Engineer: Which surface of the target does the binder cover?

Analyst: The target is a bacterial acetyltransferase, possibly just one domain of it. The binder, a nanobody, lies along an exposed strand and across the neighbouring helix. All structures and changes in binding here are computed predictions, not laboratory measurements.

Engineer: The target sequence is MQVMAWAPELIDLEQFKARREAKATWVAESLGRVIGFCDLEHDGHIDMLYVHPQHQRRGVAGAMLDYLEEVARQRKLTRLYTEASITARPVFEGHGFHCIAPQIVTVRGVSMTNFRMEKYLN

The starting nanobody is QVQLVQSGGGLVQAGGSLRLSCAASVRIDSDYFLGWYRQAPGKQRELVADILGPDVTLYADSGKGRFTISRDNAKNTVYLQMNRLKPEDTAVYYCHAARRGRGRYTAWGQGTQVTVSS

Structure prediction before any mutation:
């Protein structure tokens, strides 16, 4: 289940550590505090793009997306893709992603809609 | 266009510290990422740290807590302070600037060798 931008209380420290060891991850800081993190898999998949709720709507997610795009270009990738939540979709659209299809996922017994989204890099 | 002039680097024992410097020909602001990448032999170039905005920095998880990026606006310079260095930090370190959005532009410094001996 790939849900962008969720609260720290849902982050299992052991799962986060294992994720970090399995793929490239970056940690965003403001004034010495961790306020978010993101990743980029070798094929252009963005699995997580998280911003702490108290720092949302300050352009942090957008700045991280711009940065992930730069990393992707350095790696000579031609495509980025992700599974965005309803709340995250506008951030991705504002950065040139477009929706391929909605999809229904089940998280802890609750069905949710997220959106398969992609951006081709020129 | 952005010109980047690096200084610092060298040989250091494990556990030691180094500070890298990079002077940019343009102001570091919201239009540019300015930061540091590194490349070890046989590996792909990877991010170390970058300034994303006035009060937001991004760090590769591998160096979090040991490396600190900072800037001096009066000197138009960014620094990478590297503490508690490990042999796996051995790499060529590159200063990097990239313009956001339309008209993407990338500039690299010349690179500096950092070698951490055990």

Numbering is sequential along each chain, with no antibody scheme. How do they meet?

Analyst: The binder's Thr57 and Tyr59, in CDR2, pair backbone to backbone with the target's Glu29 and Val27. Binder residues Phe33, Leu52 and Leu58 gather around Tyr67 on the target helix, while CDR3 reaches Glu70 further along it.

Engineer: What does replacing the binder's Thr57 to Asn do?

Analyst: Predicted binding is stronger, making this the best design so far. Both residues form the same backbone hydrogen bond with the target's Glu29, so the contacts leave the gain unexplained.

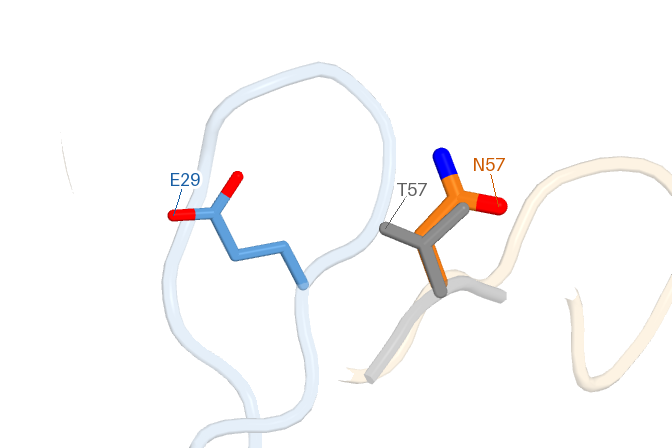
Thr57 to Asn beside the target's Glu29, with the old side chain gray, the new one orange and target residues blue. These views use one predicted model apiece and draw its polar contacts as dashes; the text follows the consensus of the predictions, so the two can differ.

Engineer: With Asn57 kept, what about Asp50 to Tyr and Leu58 to Tyr in CDR2?

Analyst: Predicted binding is much weaker, with no reliable pose. Asp50 only grazes the target's Tyr67, but Leu58 nestles among the target's Trp26, Val27, Ala28, Met64 and Tyr67. The added rings may crowd this junction of strand and helix, though either could be responsible.

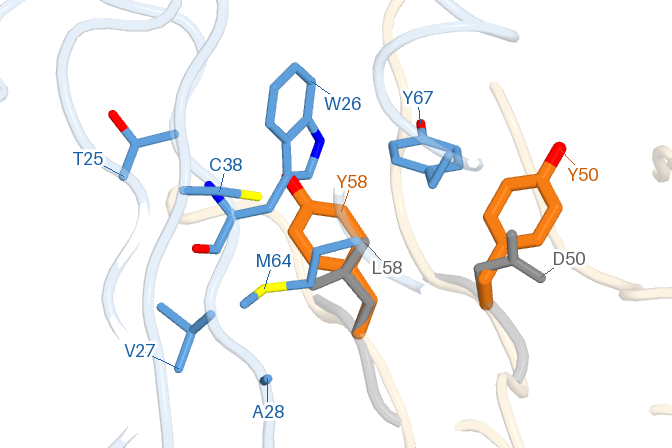
Leu58 to Tyr and Asp50 to Tyr, laid onto the earlier pose near the target's Trp26, Met64 and Tyr67.

Engineer: And Phe33 to Trp in CDR1, Tyr59 to Val in CDR2 and Arg104 to Lys in CDR3?

Analyst: These are expected to hurt. Trp33 keeps the target's Asp66 but loses Tyr67. Val59 retains the backbone bond without packing against the target's Glu29, and Lys104 lacks arginine's salt bridge to the target's Glu70. Any of these losses could contribute.

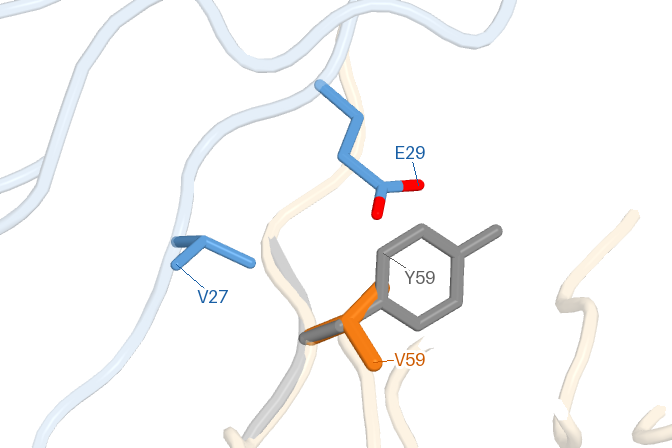
Tyr59 to Val beside the target's Val27 and Glu29.

Engineer: How does the binder's Asp55 to Trp fare alone?

Analyst: It makes predicted binding far weaker. The backbone bond to the target's Ser30 survives, but the salt bridge to the target's Arg58 goes. A bulky ring may also be a poor fit at this end of the strand.

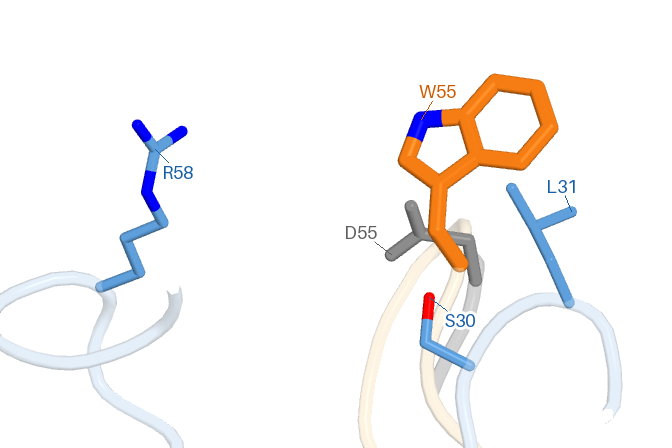
Asp55 to Trp near the target's Ser30, Leu31 and Arg58.

Engineer: What about the binder's Phe33 to Tyr with Gly53 to Ala?

Analyst: The pair is expected to help, and both stay in the best design so far. Phe33 packs against the target's Asp66 and Tyr67, whereas Tyr33 lies against Ala63 and Asp66 and hydrogen-bonds to Asp66. The hydroxyl is a plausible reason, but Ala53, though without lasting target contact, could help shape CDR2.

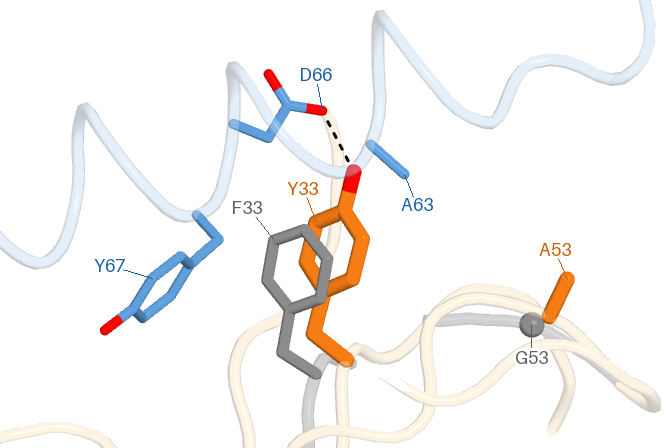
Phe33 to Tyr and Gly53 to Ala near the target's Ala63, Asp66 and Tyr67.

Engineer: From there, Tyr33 to Leu and Leu52 to Phe?

Analyst: Predicted binding weakens sharply. Leu33 merely brushes the target's Asp66 and cannot replace the hydroxyl's bond. Phe52 extends its packing from the target's Ala63 to Met64 and Tyr67, but the binder's Leu58 loses Met64, so the ring may be displacing a neighbour.

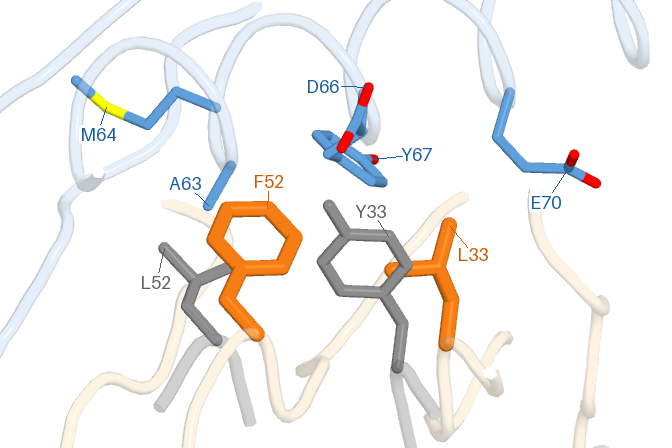
Leu52 to Phe and Tyr33 to Leu along the target helix from Ala63 to Glu70.

Engineer: What happens with Val56 to Leu and Asn57 to Ser in CDR2?

Analyst: The model predicts weaker binding. Val56 touches the target's Ile35 and Val60, while Leu56 keeps only Val60. Ser57 preserves the backbone bond to the target's Glu29. Some packing on the helix also disappears, and the effects of the replacements cannot be separated.

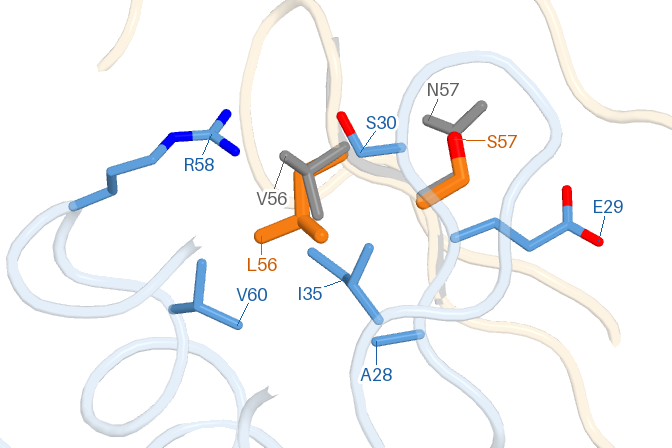
Val56 to Leu and Asn57 to Ser near the target's Glu29, Ile35 and Val60.

Engineer: And Val56 to Leu with Asp55 to Asn and, in CDR3, Thr106 to Val?

Analyst: That combination is expected to hurt. Leu56 holds both Ile35 and Val60 on the target, Asn55 adds the target's Leu31, and residue 106 stays marginal to the interface. The cost may lie elsewhere, since the binder's Tyr33 and His96 lose packing against the helix.

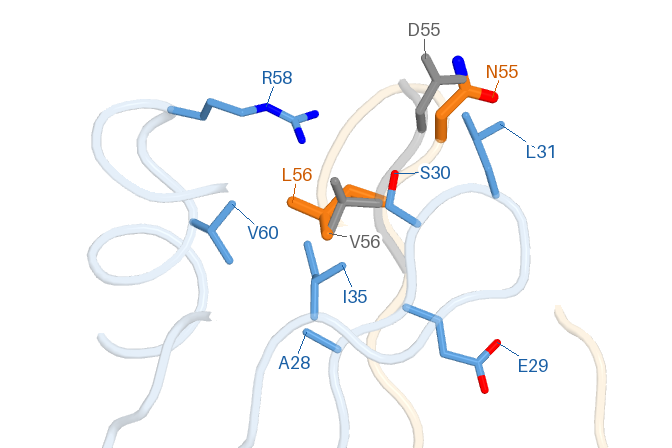
Val56 to Leu and Asp55 to Asn near the target's Ser30, Leu31, Ile35 and Val60.

Engineer: Within CDR3, what about Arg104 to Phe and Thr106 to Val?

Analyst: Binding is predicted to be weaker. Arg104 forms a salt bridge with the target's Glu70 and a hydrogen bond to the backbone of Asp66, and phenylalanine's ring can supply neither. Residue 106 only skims Glu70 either way, so losing arginine seems the likelier cause.

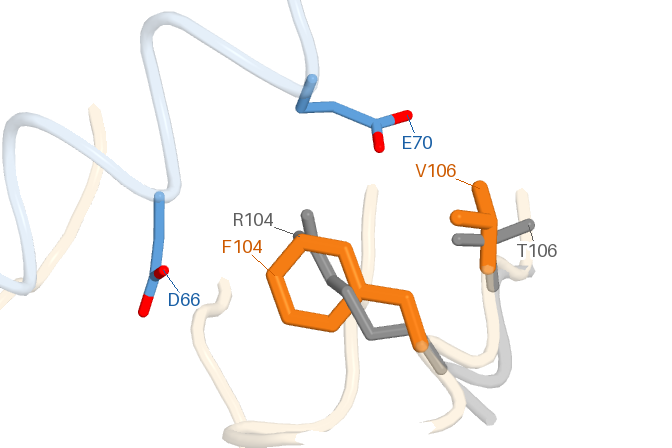
Arg104 to Phe and Thr106 to Val beside the target's Asp66 and Glu70.

Engineer: What does the binder's Asp55 to Asn do by itself?

Analyst: Predicted binding is essentially unchanged, so Asp55 stays. Asn55 keeps the backbone bond to the target's Ser30 and adds packing on Leu31. Asp55 has no salt bridge in the best design so far, which may explain why its charge is dispensable.

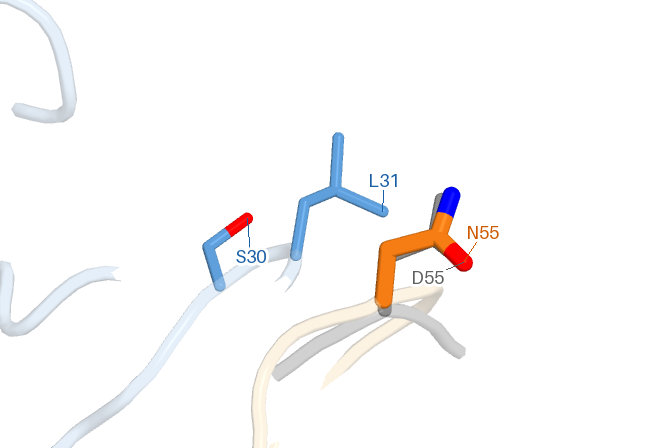
Asp55 to Asn beside the target's Ser30 and Leu31.

Engineer: How about Leu52 to Ile and Val56 to Leu, plus Ala98 to Val in CDR3?

Analyst: Predicted binding is stronger, and all three enter the best design so far. Ile52 trades the target's Ala63 for Met64 and Tyr67. Val98 reaches the target's Glu70 and Gln74, where alanine has no lasting contact, while Leu56 keeps Val60 and loses Ile35. The binder's Tyr33 moves its hydrogen bond from Asp66 to the backbone of Tyr67. Fuller packing along the helix may explain the gain, but no replacement is isolated.

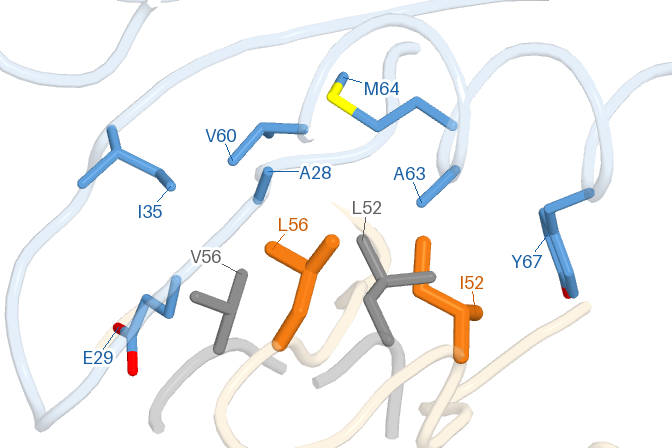
Val56 to Leu and Leu52 to Ile near the target's Val60, Ala63, Met64 and Tyr67.

Engineer: On that design, what about Leu56 to Phe, Leu58 to Ile and Tyr59 to Phe?

Analyst: They are expected to hurt badly. Phe56 adds the target's Ser30 and Ile35, and Phe59 keeps tyrosine's contacts. Ile58 exchanges the target's Ala28 and Cys38 for Trp26 and Met64, while the binder's Ile52 loses Met64. The new shapes may disturb how CDR2 sits between strand and helix.

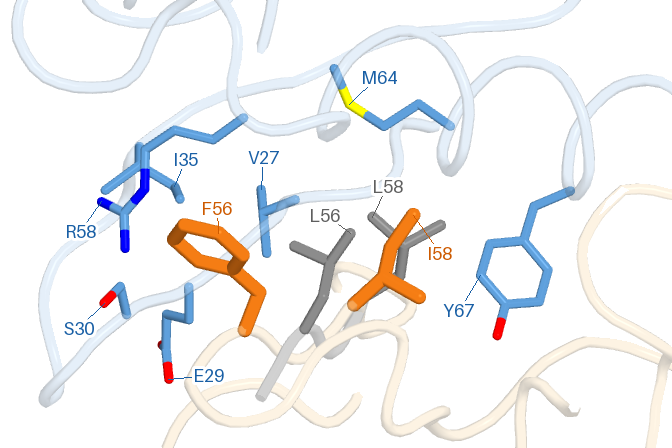
Leu56 to Phe and Leu58 to Ile near the target's Ser30, Ile35, Met64 and Tyr67.

Engineer: And the binder's Tyr33 to Glu, Ala53 to Pro and Asp55 to Thr?

Analyst: Here predicted binding is much weaker. Glu33 gives up tyrosine's contacts with the target's Tyr67 and Glu70, perhaps repelled by this acidic stretch of helix. Pro53 loses a faint touch on the target's Ala63 and could strain the loop. Thr55 bonds to the target's Ser30 but leaves Leu31.

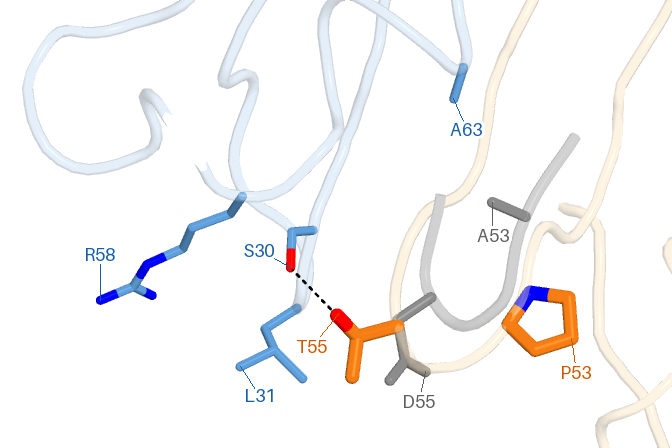
Asp55 to Thr and Ala53 to Pro near the target's Ser30, Leu31 and Ala63.

Engineer: What about Tyr33 to Phe, Asp55 to Ile and Asn57 to Gly?

Analyst: The prediction is for far weaker binding. Phe33 still packs along the helix but cannot bond to the backbone of the target's Tyr67. Ile55 and Gly57 keep their backbone bonds, although contact with the target's Leu31 goes. Glycine's flexibility may also loosen the paired strand.

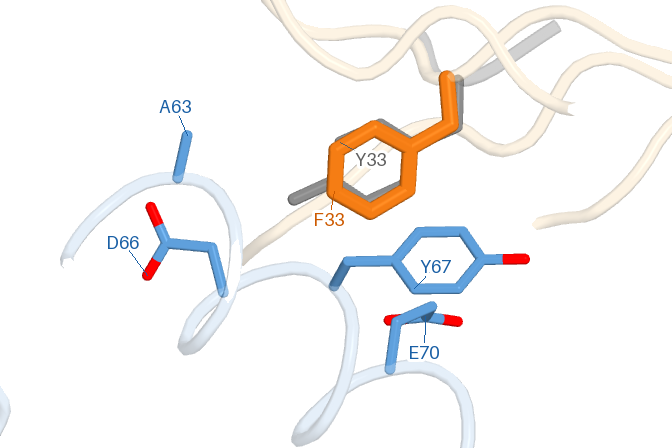
Tyr33 to Phe near the target's Asp66, Tyr67 and Glu70.

Engineer: How does the binder's Leu56 to Ser fare alone?

Analyst: It is expected to hurt greatly. Leucine packs against the target's Val60, whereas small, polar serine only grazes that area. The binder's Tyr33 and Ile52 also lose helix contacts, suggesting that a hydrophobic side chain here steadies the wider interface.

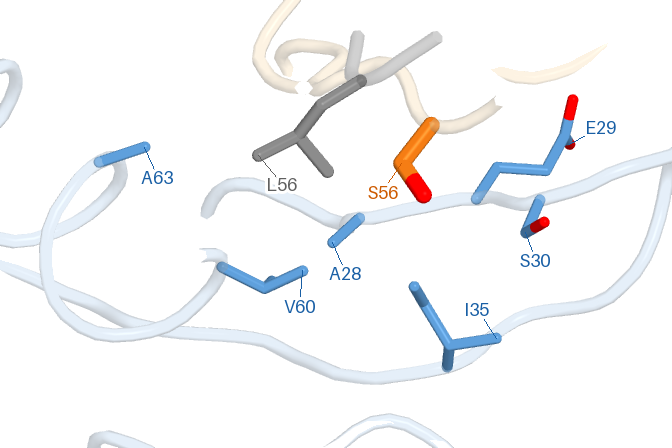
Leu56 to Ser near the target's Ile35 and Val60.

Engineer: What of Tyr33 to Phe with Leu58 to Val and Tyr59 to Thr?

Analyst: Predicted binding is weaker. Phe33 again lacks the hydrogen bond, the shorter Val58 no longer reaches the target's Cys38, and Thr59 keeps its backbone bond but stops packing against the target's Glu29. Each trimmed side chain may contribute.

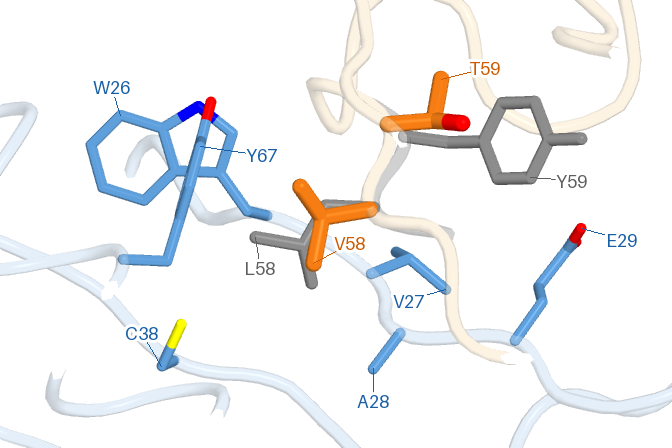
Leu58 to Val and Tyr59 to Thr near the target's Val27, Glu29, Cys38 and Tyr67.

Engineer: And the binder's Tyr59 to Trp with Arg104 to Tyr?

Analyst: Together they weaken predicted binding considerably. Trp59 keeps tyrosine's contacts and adds a hydrogen bond to the target's Glu29. Tyr104 hydrogen-bonds to the target's Glu70 but loses the salt bridge and the packing on Glu70 and Arg73. That loss may matter, though tryptophan's bulk could too.

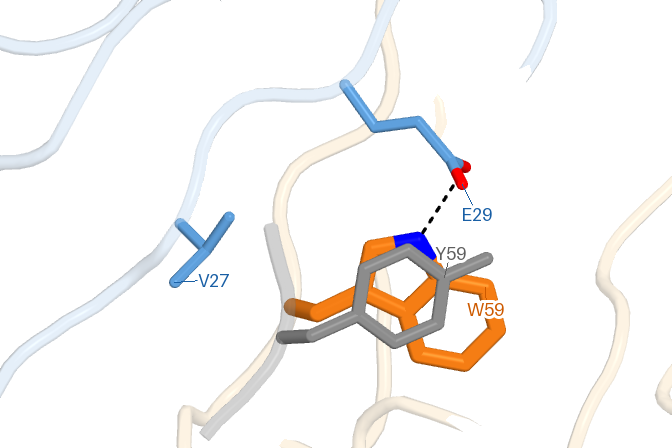
Tyr59 to Trp beside the target's Val27 and Glu29.

Engineer: Which design is best overall?

Analyst: The one carrying Phe33 to Tyr, Leu52 to Ile, Gly53 to Ala, Val56 to Leu, Thr57 to Asn and Ala98 to Val. Its predicted binding is far stronger than at the start, and its interface is confidently modelled.

Its sequence is QVQLVQSGGGLVQAGGSLRLSCAASVRIDSDYYLGWYRQAPGKQRELVADIIAPDLNLYADSGKGRFTISRDNAKNTVYLQMNRLKPEDTAVYYCHAVRRGRGRYTAWGQGTQVTVSS

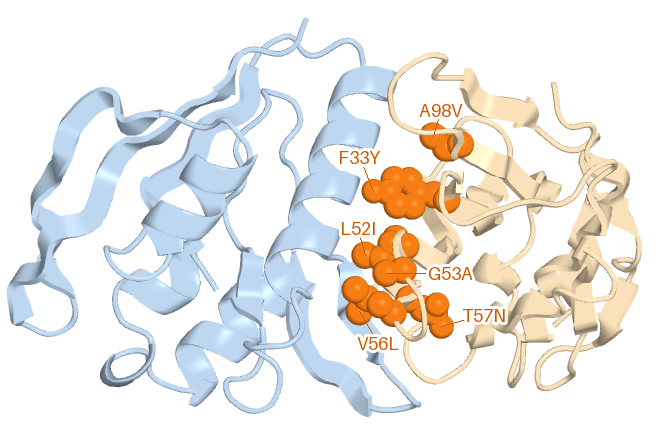
The final complex, with the target pale blue, the binder pale orange and side chains that differ from the start as orange spheres.

Engineer: So what does this target want from a binder?

Analyst: The predictions favor CDR2 backbone pairing with the target's Val27 and Glu29, with Asn at binder position 57 and Tyr at 59. They favor medium aliphatic side chains alongside: Ile52 against the target's Met64 and Tyr67, Leu56 against Val60, and Leu58 against Ala28, Cys38 and Tyr67. Along the helix, they favor the binder's Tyr33 for its ring and hydroxyl, Val98 for packing, and Arg104 for its salt bridge to the target's Glu70. Binder position 55 accepts Asp or Asn.

The clearest things to avoid are Trp at binder position 55 and Ser at 56. The predictions also disfavor designs that put aromatic rings at 50, 52, 56 or 58, or give up Tyr33 or Arg104, although that evidence comes from combined replacements.